The target was a LuxR family transcriptional regulator from Nocardioides, possibly a single domain of it. The site was a largely helical surface with neighbouring basic and acidic patches, and the binder was an antibody Fv.

Target sequence: MTLAISEPRAHLPVRRLDRLSRRELEVLELIAEGFSNAAIAAELYVAGKTVETVCSNIFRKLELHPSDHVNRRVLAVLVLLRETAS

Starting design: VH: EVQLVESGGGLVQPGRSLRLSCTASGFTPGINIISWVRQAPGKGLEWVAEIIIISGSKYTEYAESVKGRFTISRDDSKSIVYLQMNSLRTEDTALYYCTRLTFGPRRNPEEKDQAGMVWGKGTTVTVSS VL: DIQMTQSPSSVSASVGDRVTITCRASQSVGIDLNWYQQKPGKAPKLLIYAASNLQSGVPSRFSGSGSGTDFTLTISSLQPEDFASYFCQQVYRSPMTFGGGTKVEME

Co-folded model of the target and the binder:
Amino acid sequence: MTLAISEPRAHLPVRRLDRLSRRELEVLELIAEGFSNAAIAAELYVAGKTVETVCSNIFRKLELHPSDHVNRRVLAVLVLLRETAS
Amino acid sequence: EVQLVESGGGLVQPGRSLRLSCTASGFTPGINIISWVRQAPGKGLEWVAEIIIISGSKYTEYAESVKGRFTISRDDSKSIVYLQMNSLRTEDTALYYCTRLTFGPRRNPEEKDQAGMVWGKGTTVTVSS
Amino acid sequence: DIQMTQSPSSVSASVGDRVTITCRASQSVGIDLNWYQQKPGKAPKLLIYAASNLQSGVPSRFSGSGSGTDFTLTISSLQPEDFASYFCQQVYRSPMTFGGGTKVEME
């Protein structure tokens, strides 16, 4: 079997954050500031279920899969901090 | 209260340059998205450019119709956002609005509902021979 | 780029009428759609954010619905001050494109 090459943008660097919508970026920034989902919902005037959906989309777009052994919120914040550094 | 004040519009000939300024006060926590939106006489609204301030970094995006000719930037020390418009064309003639998009921060107790778009009054750019 | 197709481009209506305006996005924008009212010589005024949330100070006769690609603005009973132009805007990703507008005119 030939190795599958799934991506990449051979002509341009692609930040994983570029996959996020503006609402998803706002939510991720609030997560990085230490907000809970309930606090995010209150801050953005949206239902808690909307925040849950946005978080799930963030994790999916950043390719952070569910696992018993990792915290996806922490990993998402690390992506944010690394890609906005400098 | 968030207020946006545009300036720098005027009459210029095709091929010339013009720089618009937007003085934006009252930046809030979270991301801050400042955009230029233009409206040609009797026409609809066209998003032109944006600058996003997130985690201390600045990112810019442009409409295809202005990419390579317009540059959006921010003077951190003065809270001023600029739109440098080079190689102006007659089709760039419009009222240019500075706008700010938020997704709902409660930064102003008198205006508890800060979700959405705040608009300046606009500054007119006329590109004509 | 995400194209926003707004319809109708104009509607003639009378006070008390129900007016419905639609926007269709060329790809999903989730709920990240705003509606604006604009009167001649004025900057646009936000009516609805996140597809269905009424901005403070906007009368309850305005409502928004939809998600994904199909969105609707409804004015349940048109009032004299509602004769204006209306625009949708997706705020999902840049370029944050607008619909072409709908002019609501007195019949």

All structures and binding changes were computed, not measured. Residues are numbered sequentially along each chain, without an antibody numbering scheme.

At the start, target Arg22 formed a salt bridge with heavy-chain Glu50 and was surrounded by heavy-chain Ile33, Ile52 and Phe103 and light-chain Tyr92, Ser94 and Met96. Each round was built on and compared with the baseline, the best design up to that point.

## Round 1: light-chain Asp32Trp

With Asp32Trp, predicted binding came out far weaker than for the baseline. The CDR-L1 aspartate had packed against target Arg23 and formed a salt bridge with it. The variant could not be placed reliably, probably because a bulky, neutral indole cannot replace that charge pair.

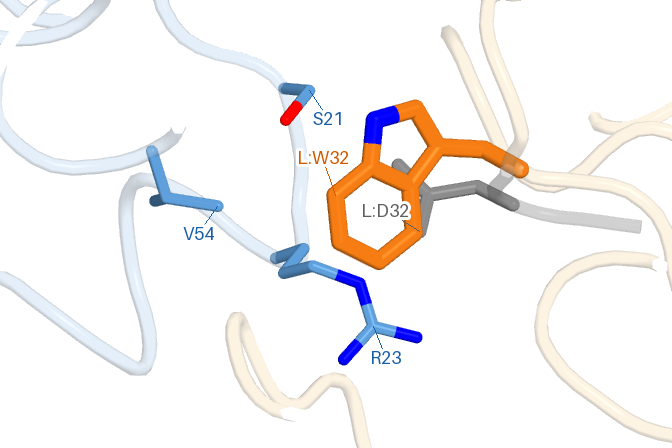
Light-chain Asp32Trp overlaid on the earlier pose, with the old side chain gray, the new one orange, and target Ser21, Arg23 and Val54 blue. Throughout, dashed lines are the polar contacts of just the one model drawn; the description keeps to bonds found in a majority of the models.

## Round 2: light-chain Arg93Trp

The Arg93Trp variant was dropped, as it was predicted to bind far worse. Although close to the like charge of target Lys61, this CDR-L3 arginine had hydrogen-bonded to the backbone of target Arg19. No dependable pose emerged, suggesting that the lost bond or added bulk outweighed any relief from repulsion.

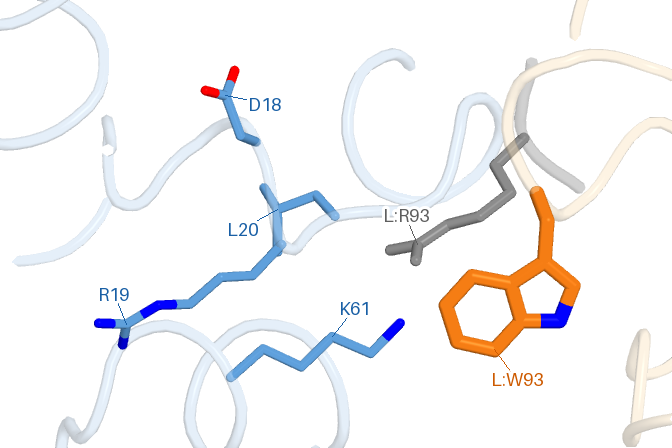
Light-chain Arg93Trp overlaid on the earlier pose, near target Arg19 and Lys61.

## Round 3: heavy-chain Phe103Tyr

Phe103Tyr was expected to weaken binding sharply. The CDR-H3 phenylalanine had rested against target Arg22, Arg23 and Glu26. Tyrosine adds only a hydroxyl, which may have been hard to accommodate there, but the variant's placement was too uncertain to confirm this.

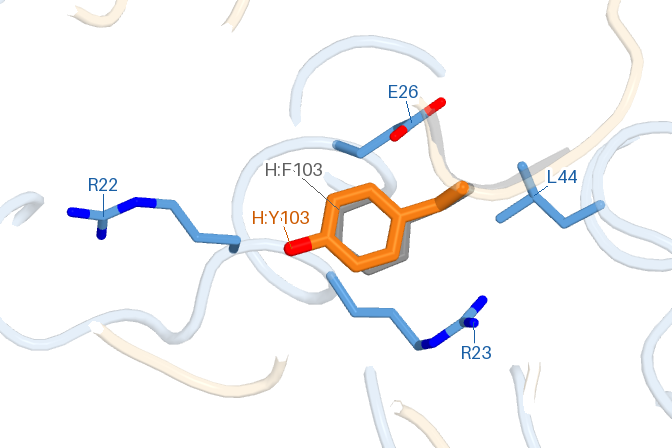
Heavy-chain Phe103Tyr with target Arg22, Arg23, Glu26 and Leu44.

## Round 4: light-chain Tyr92Leu

The computed verdict on Tyr92Leu was much worse binding. In CDR-L3, the tyrosine had packed against target Ser21, hydrogen-bonded to target Lys61 and shared a backbone hydrogen bond with target Arg22. Leucine lacks both ring and hydroxyl, which may explain why the complex was poorly defined.

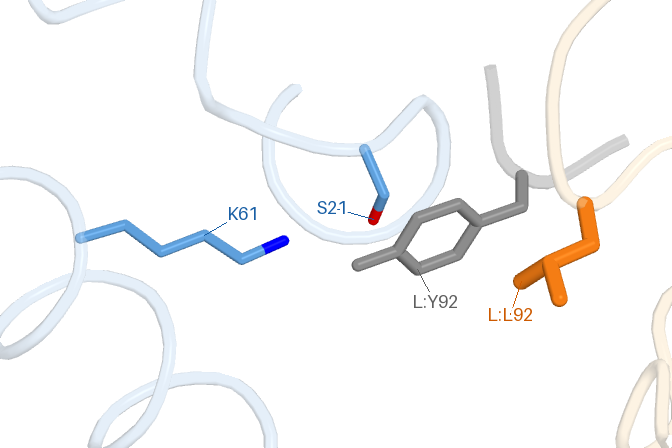
Light-chain Tyr92Leu with target Ser21 and Lys61.

## Round 5: heavy-chain Ser57Lys

With Ser57Lys, modelled binding came out stronger, and the variant became the baseline. Both side chains lay against target Thr84, but the hydrogen bond from this CDR-H2 position moved from the backbone of target Thr84 to that of Glu83. Elsewhere, light-chain Asn53 gained a hydrogen bond to the target Tyr45 backbone, while heavy-chain Ser55 lost one to target Glu29. Lysine's reach and charge may have suited this acidic edge, although it formed no salt bridge.

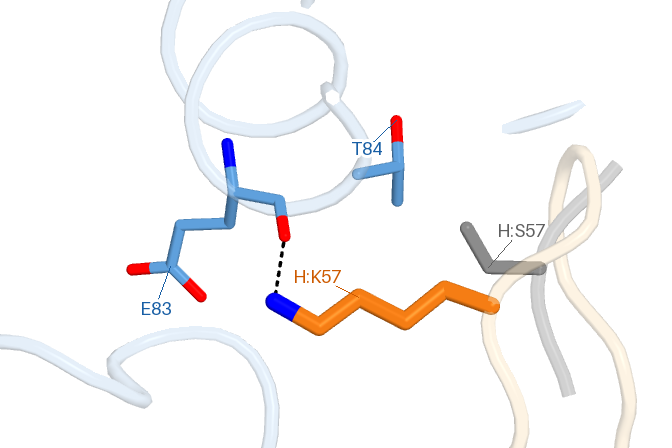
Heavy-chain Ser57Lys with target Glu83 and Thr84.

## Round 6: heavy-chain Pro105Met/light-chain Asp32Pro

The Pro105Met/Asp32Pro variant was predicted to bind far worse and was discarded. The CDR-H3 proline had contacted target Tyr45, and the aspartate had paired with target Arg23. Losing that salt bridge was a plausible cause, but the variant had no trustworthy pose and the substitutions were not tested separately.

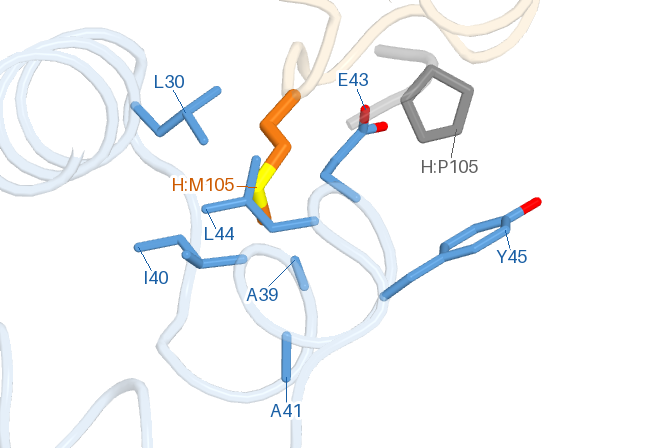
Heavy-chain Pro105Met overlaid on the earlier pose, near target Leu30, Glu43, Leu44 and Tyr45.

## Round 7: light-chain Ile31His

Ile31His was expected to weaken binding greatly. This CDR-L1 isoleucine had leaned on target Arg23, and the histidine variant could not be positioned with confidence. A polar imidazole may have been a poor replacement for aliphatic packing beside the arginine.

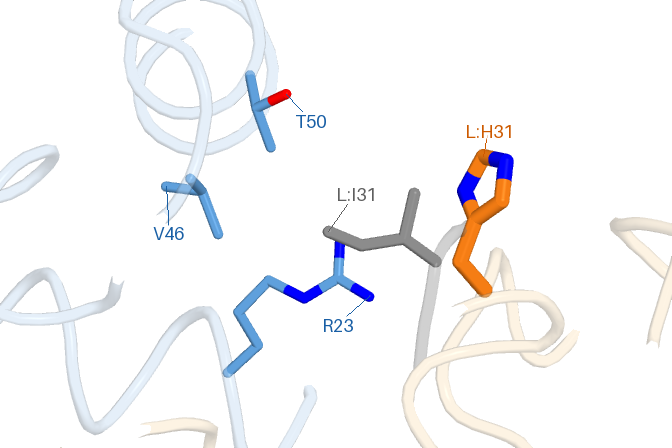
Light-chain Ile31His with target Arg23, Val46 and Thr50.

## Round 8: heavy-chain Pro105Arg

For Pro105Arg, the prediction was improved binding, and the substitution joined Ser57Lys in the baseline. Where proline had touched target Tyr45, arginine formed salt bridges with target Glu26 and Glu33 and packed against Leu30 and Glu43. Heavy-chain Arg106 switched its salt bridge from target Glu26 to Glu43, adding a backbone hydrogen bond there and contact with target Tyr45. The extra positive charge probably let CDR-H3 engage more of the acidic patch.

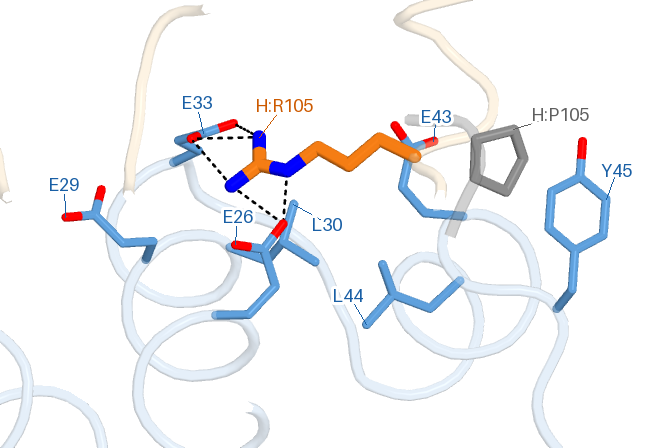
Heavy-chain Pro105Arg with target Glu26, Leu30, Glu33, Glu43 and Tyr45.

## Round 9: heavy-chain Arg106Phe/Arg107Lys

The Arg106Phe/Arg107Lys variant was set aside, with far poorer computed binding. Both CDR-H3 arginines had made salt bridges and backbone hydrogen bonds with target Glu43. Phenylalanine retained only the contact with target Tyr45, lysine found no consistent partner, and heavy-chain Arg105 lost its bridge to target Glu26. Disruption of this charged network probably explained the decline, though neither substitution could be blamed alone.

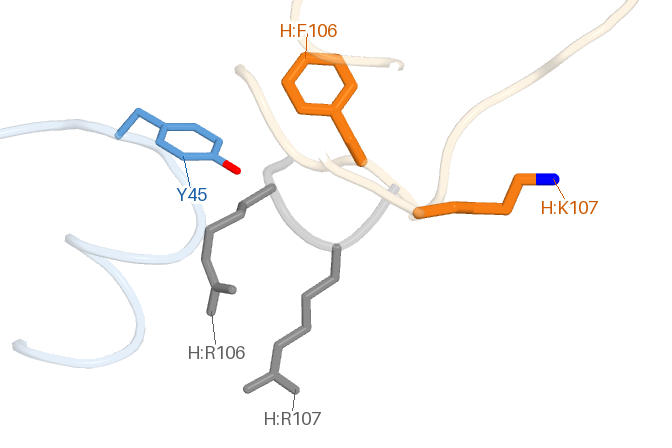
Heavy-chain Arg106Phe/Arg107Lys near target Tyr45, with the earlier binder overlaid on the new pose.

## Round 10: light-chain Asp32Leu/Ser94Glu

Asp32Leu/Ser94Glu was expected to weaken binding severely. It removed the aspartate paired with target Arg23 and the CDR-L3 serine hydrogen-bonded to target Arg22, leaving the binding geometry unresolved. Glutamate could in principle pair with an arginine, but its own effect could not be separated from the loss of the aspartate.

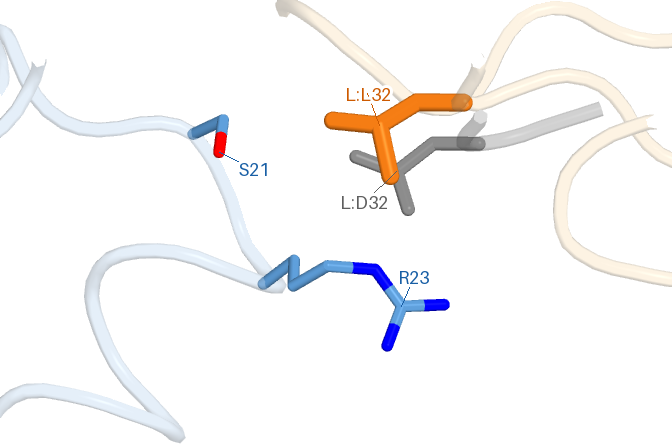
Light-chain Asp32Leu overlaid on the earlier pose, near target Ser21 and Arg23.

## Round 11: heavy-chain Ile31Leu/Arg105His

The modelled verdict on Ile31Leu/Arg105His was worse binding. In CDR-H1, leucine traded packing against target Leu25 for a backbone hydrogen bond to target Glu26. Histidine hydrogen-bonded to target Glu26 and Glu43 and touched Leu30 and Leu44, but lacked arginine's salt bridges to Glu26 and Glu33. Heavy-chain Arg106 also lost its bridge to target Glu43. Reduced charge pairing was a likely cause, although the leucine may have contributed.

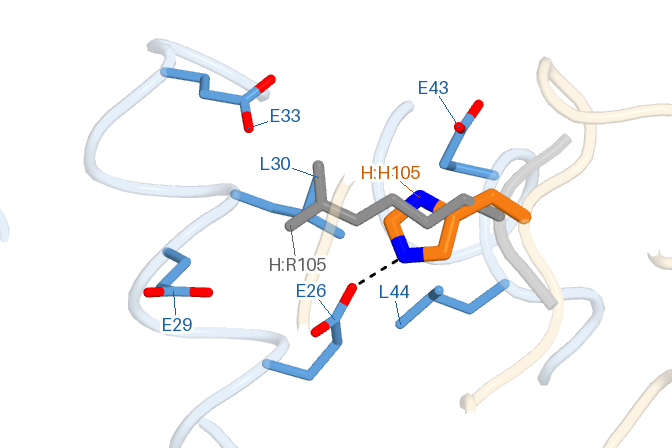
Heavy-chain Arg105His with target Glu26, Leu30, Glu33, Glu43 and Leu44.

## Round 12: light-chain Asp32Ser

With Asp32Ser, predicted binding fell far below the baseline. The salt bridge to target Arg23 disappeared, and the antibody adopted a different pose in which serine only grazed target Glu83. Since a small polar residue also fared badly here, missing charge explained the results at this position better than bulk did.

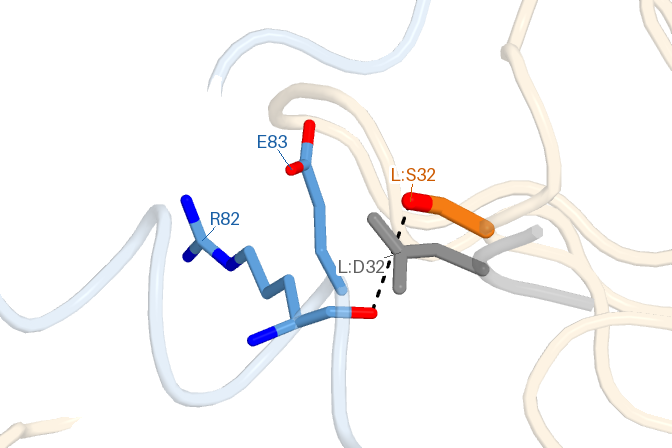
Light-chain Asp32Ser near target Arg82 and Glu83, with the earlier binder overlaid on the new pose.

## Round 13: heavy-chain Ser55Arg/Gly104Arg

The Ser55Arg/Gly104Arg variant was predicted to bind better and was kept as the baseline. Both original residues had made only marginal contact. In CDR-H2, Arg55 formed a salt bridge with target Glu29 and packed against Leu80, Leu81 and Thr84. In CDR-H3, Arg104 bridged to target Glu26 and Glu33 and lay against Leu30 and Glu43. It took over that role from heavy-chain Arg105, which moved to target Tyr45 and the Glu43 backbone. Both new arginines appeared to complement the acidic surface, but their separate contributions were unknown.

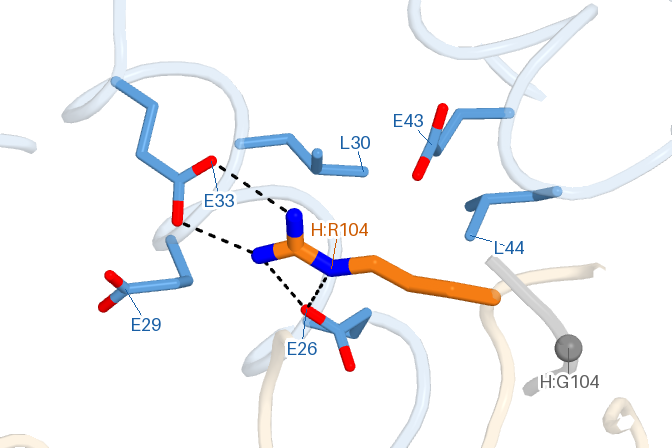
Heavy-chain Gly104Arg with target Glu26, Leu30, Glu33 and Glu43.

## Round 14: heavy-chain Phe103Leu

Phe103Leu was expected to weaken binding. Leucine touched target Arg22, Arg23 and Glu26 as phenylalanine had, so the contacts did not explain the difference. Together with the tyrosine result, this suggested a preference for a flat ring without a polar group.

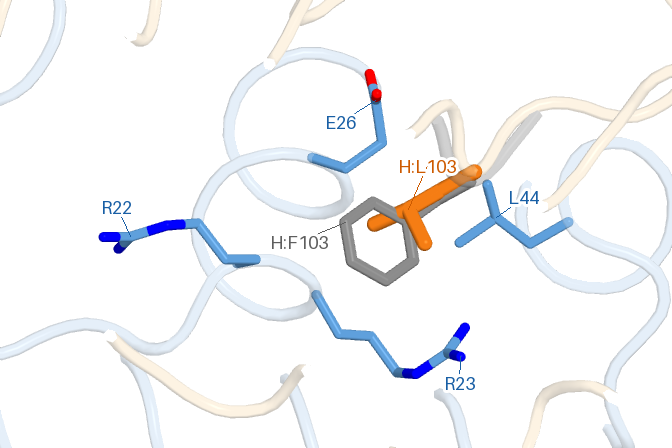
Heavy-chain Phe103Leu with target Arg22, Arg23, Glu26 and Leu44.

## Round 15: heavy-chain Arg104Pro

For Arg104Pro, the computed verdict was worse binding. The arginine's salt bridges to target Glu26 and Glu33 were lost, and proline merely brushed target Glu43, Leu44 and Tyr45. Heavy-chain Arg105 resumed those bridges but gave up target Tyr45 and its backbone bond with Glu43. One arginine apparently could not fill both roles, and proline may also have constrained the loop.

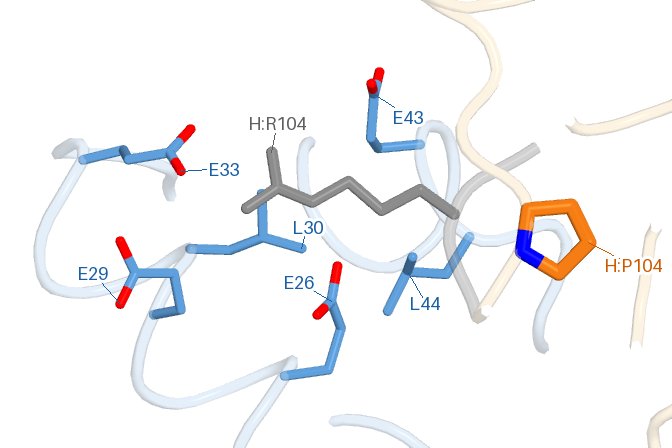
Heavy-chain Arg104Pro with target Glu26, Glu33, Glu43 and Leu44.

## Overall ranking and target preferences

The best design came from round 13 and carried heavy-chain Ser55Arg/Ser57Lys/Gly104Arg/Pro105Arg, with the light chain unchanged. Its predicted binding was far better than that of the start, and its interface was modelled with confidence.

Final design: VH: EVQLVESGGGLVQPGRSLRLSCTASGFTPGINIISWVRQAPGKGLEWVAEIIIIRGKKYTEYAESVKGRFTISRDDSKSIVYLQMNSLRTEDTALYYCTRLTFRRRRNPEEKDQAGMVWGKGTTVTVSS VL: DIQMTQSPSSVSASVGDRVTITCRASQSVGIDLNWYQQKPGKAPKLLIYAASNLQSGVPSRFSGSGSGTDFTLTISSLQPEDFASYFCQQVYRSPMTFGGGTKVEME

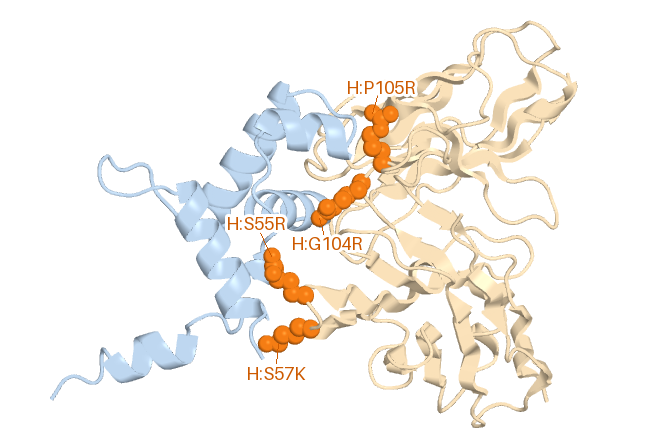
The final complex, with the target pale blue, the binder pale orange and side chains that differ from the start as orange spheres.

At the target's basic patch, the predictions favored acidic partners amid nonpolar packing: light-chain Asp32 and Ile31 against target Arg23, with the rings of heavy-chain Phe103 and light-chain Tyr92 alongside. Heavy-chain Glu50 paired with target Arg22 but was never varied. Across the target's acidic surface, they favored long, positive side chains: heavy-chain Arg55 for Glu29, Arg104 for Glu26 and Glu33, Arg105 and Arg107 around Glu43, and Lys57 at the Glu83 backbone.

The predictions argued against removing the charge of light-chain Asp32, placing tryptophan at light-chain position 93, or replacing the CDR-H3 arginines. Near target Arg22 and Arg23, even conservative changes to heavy-chain Phe103 were disfavored.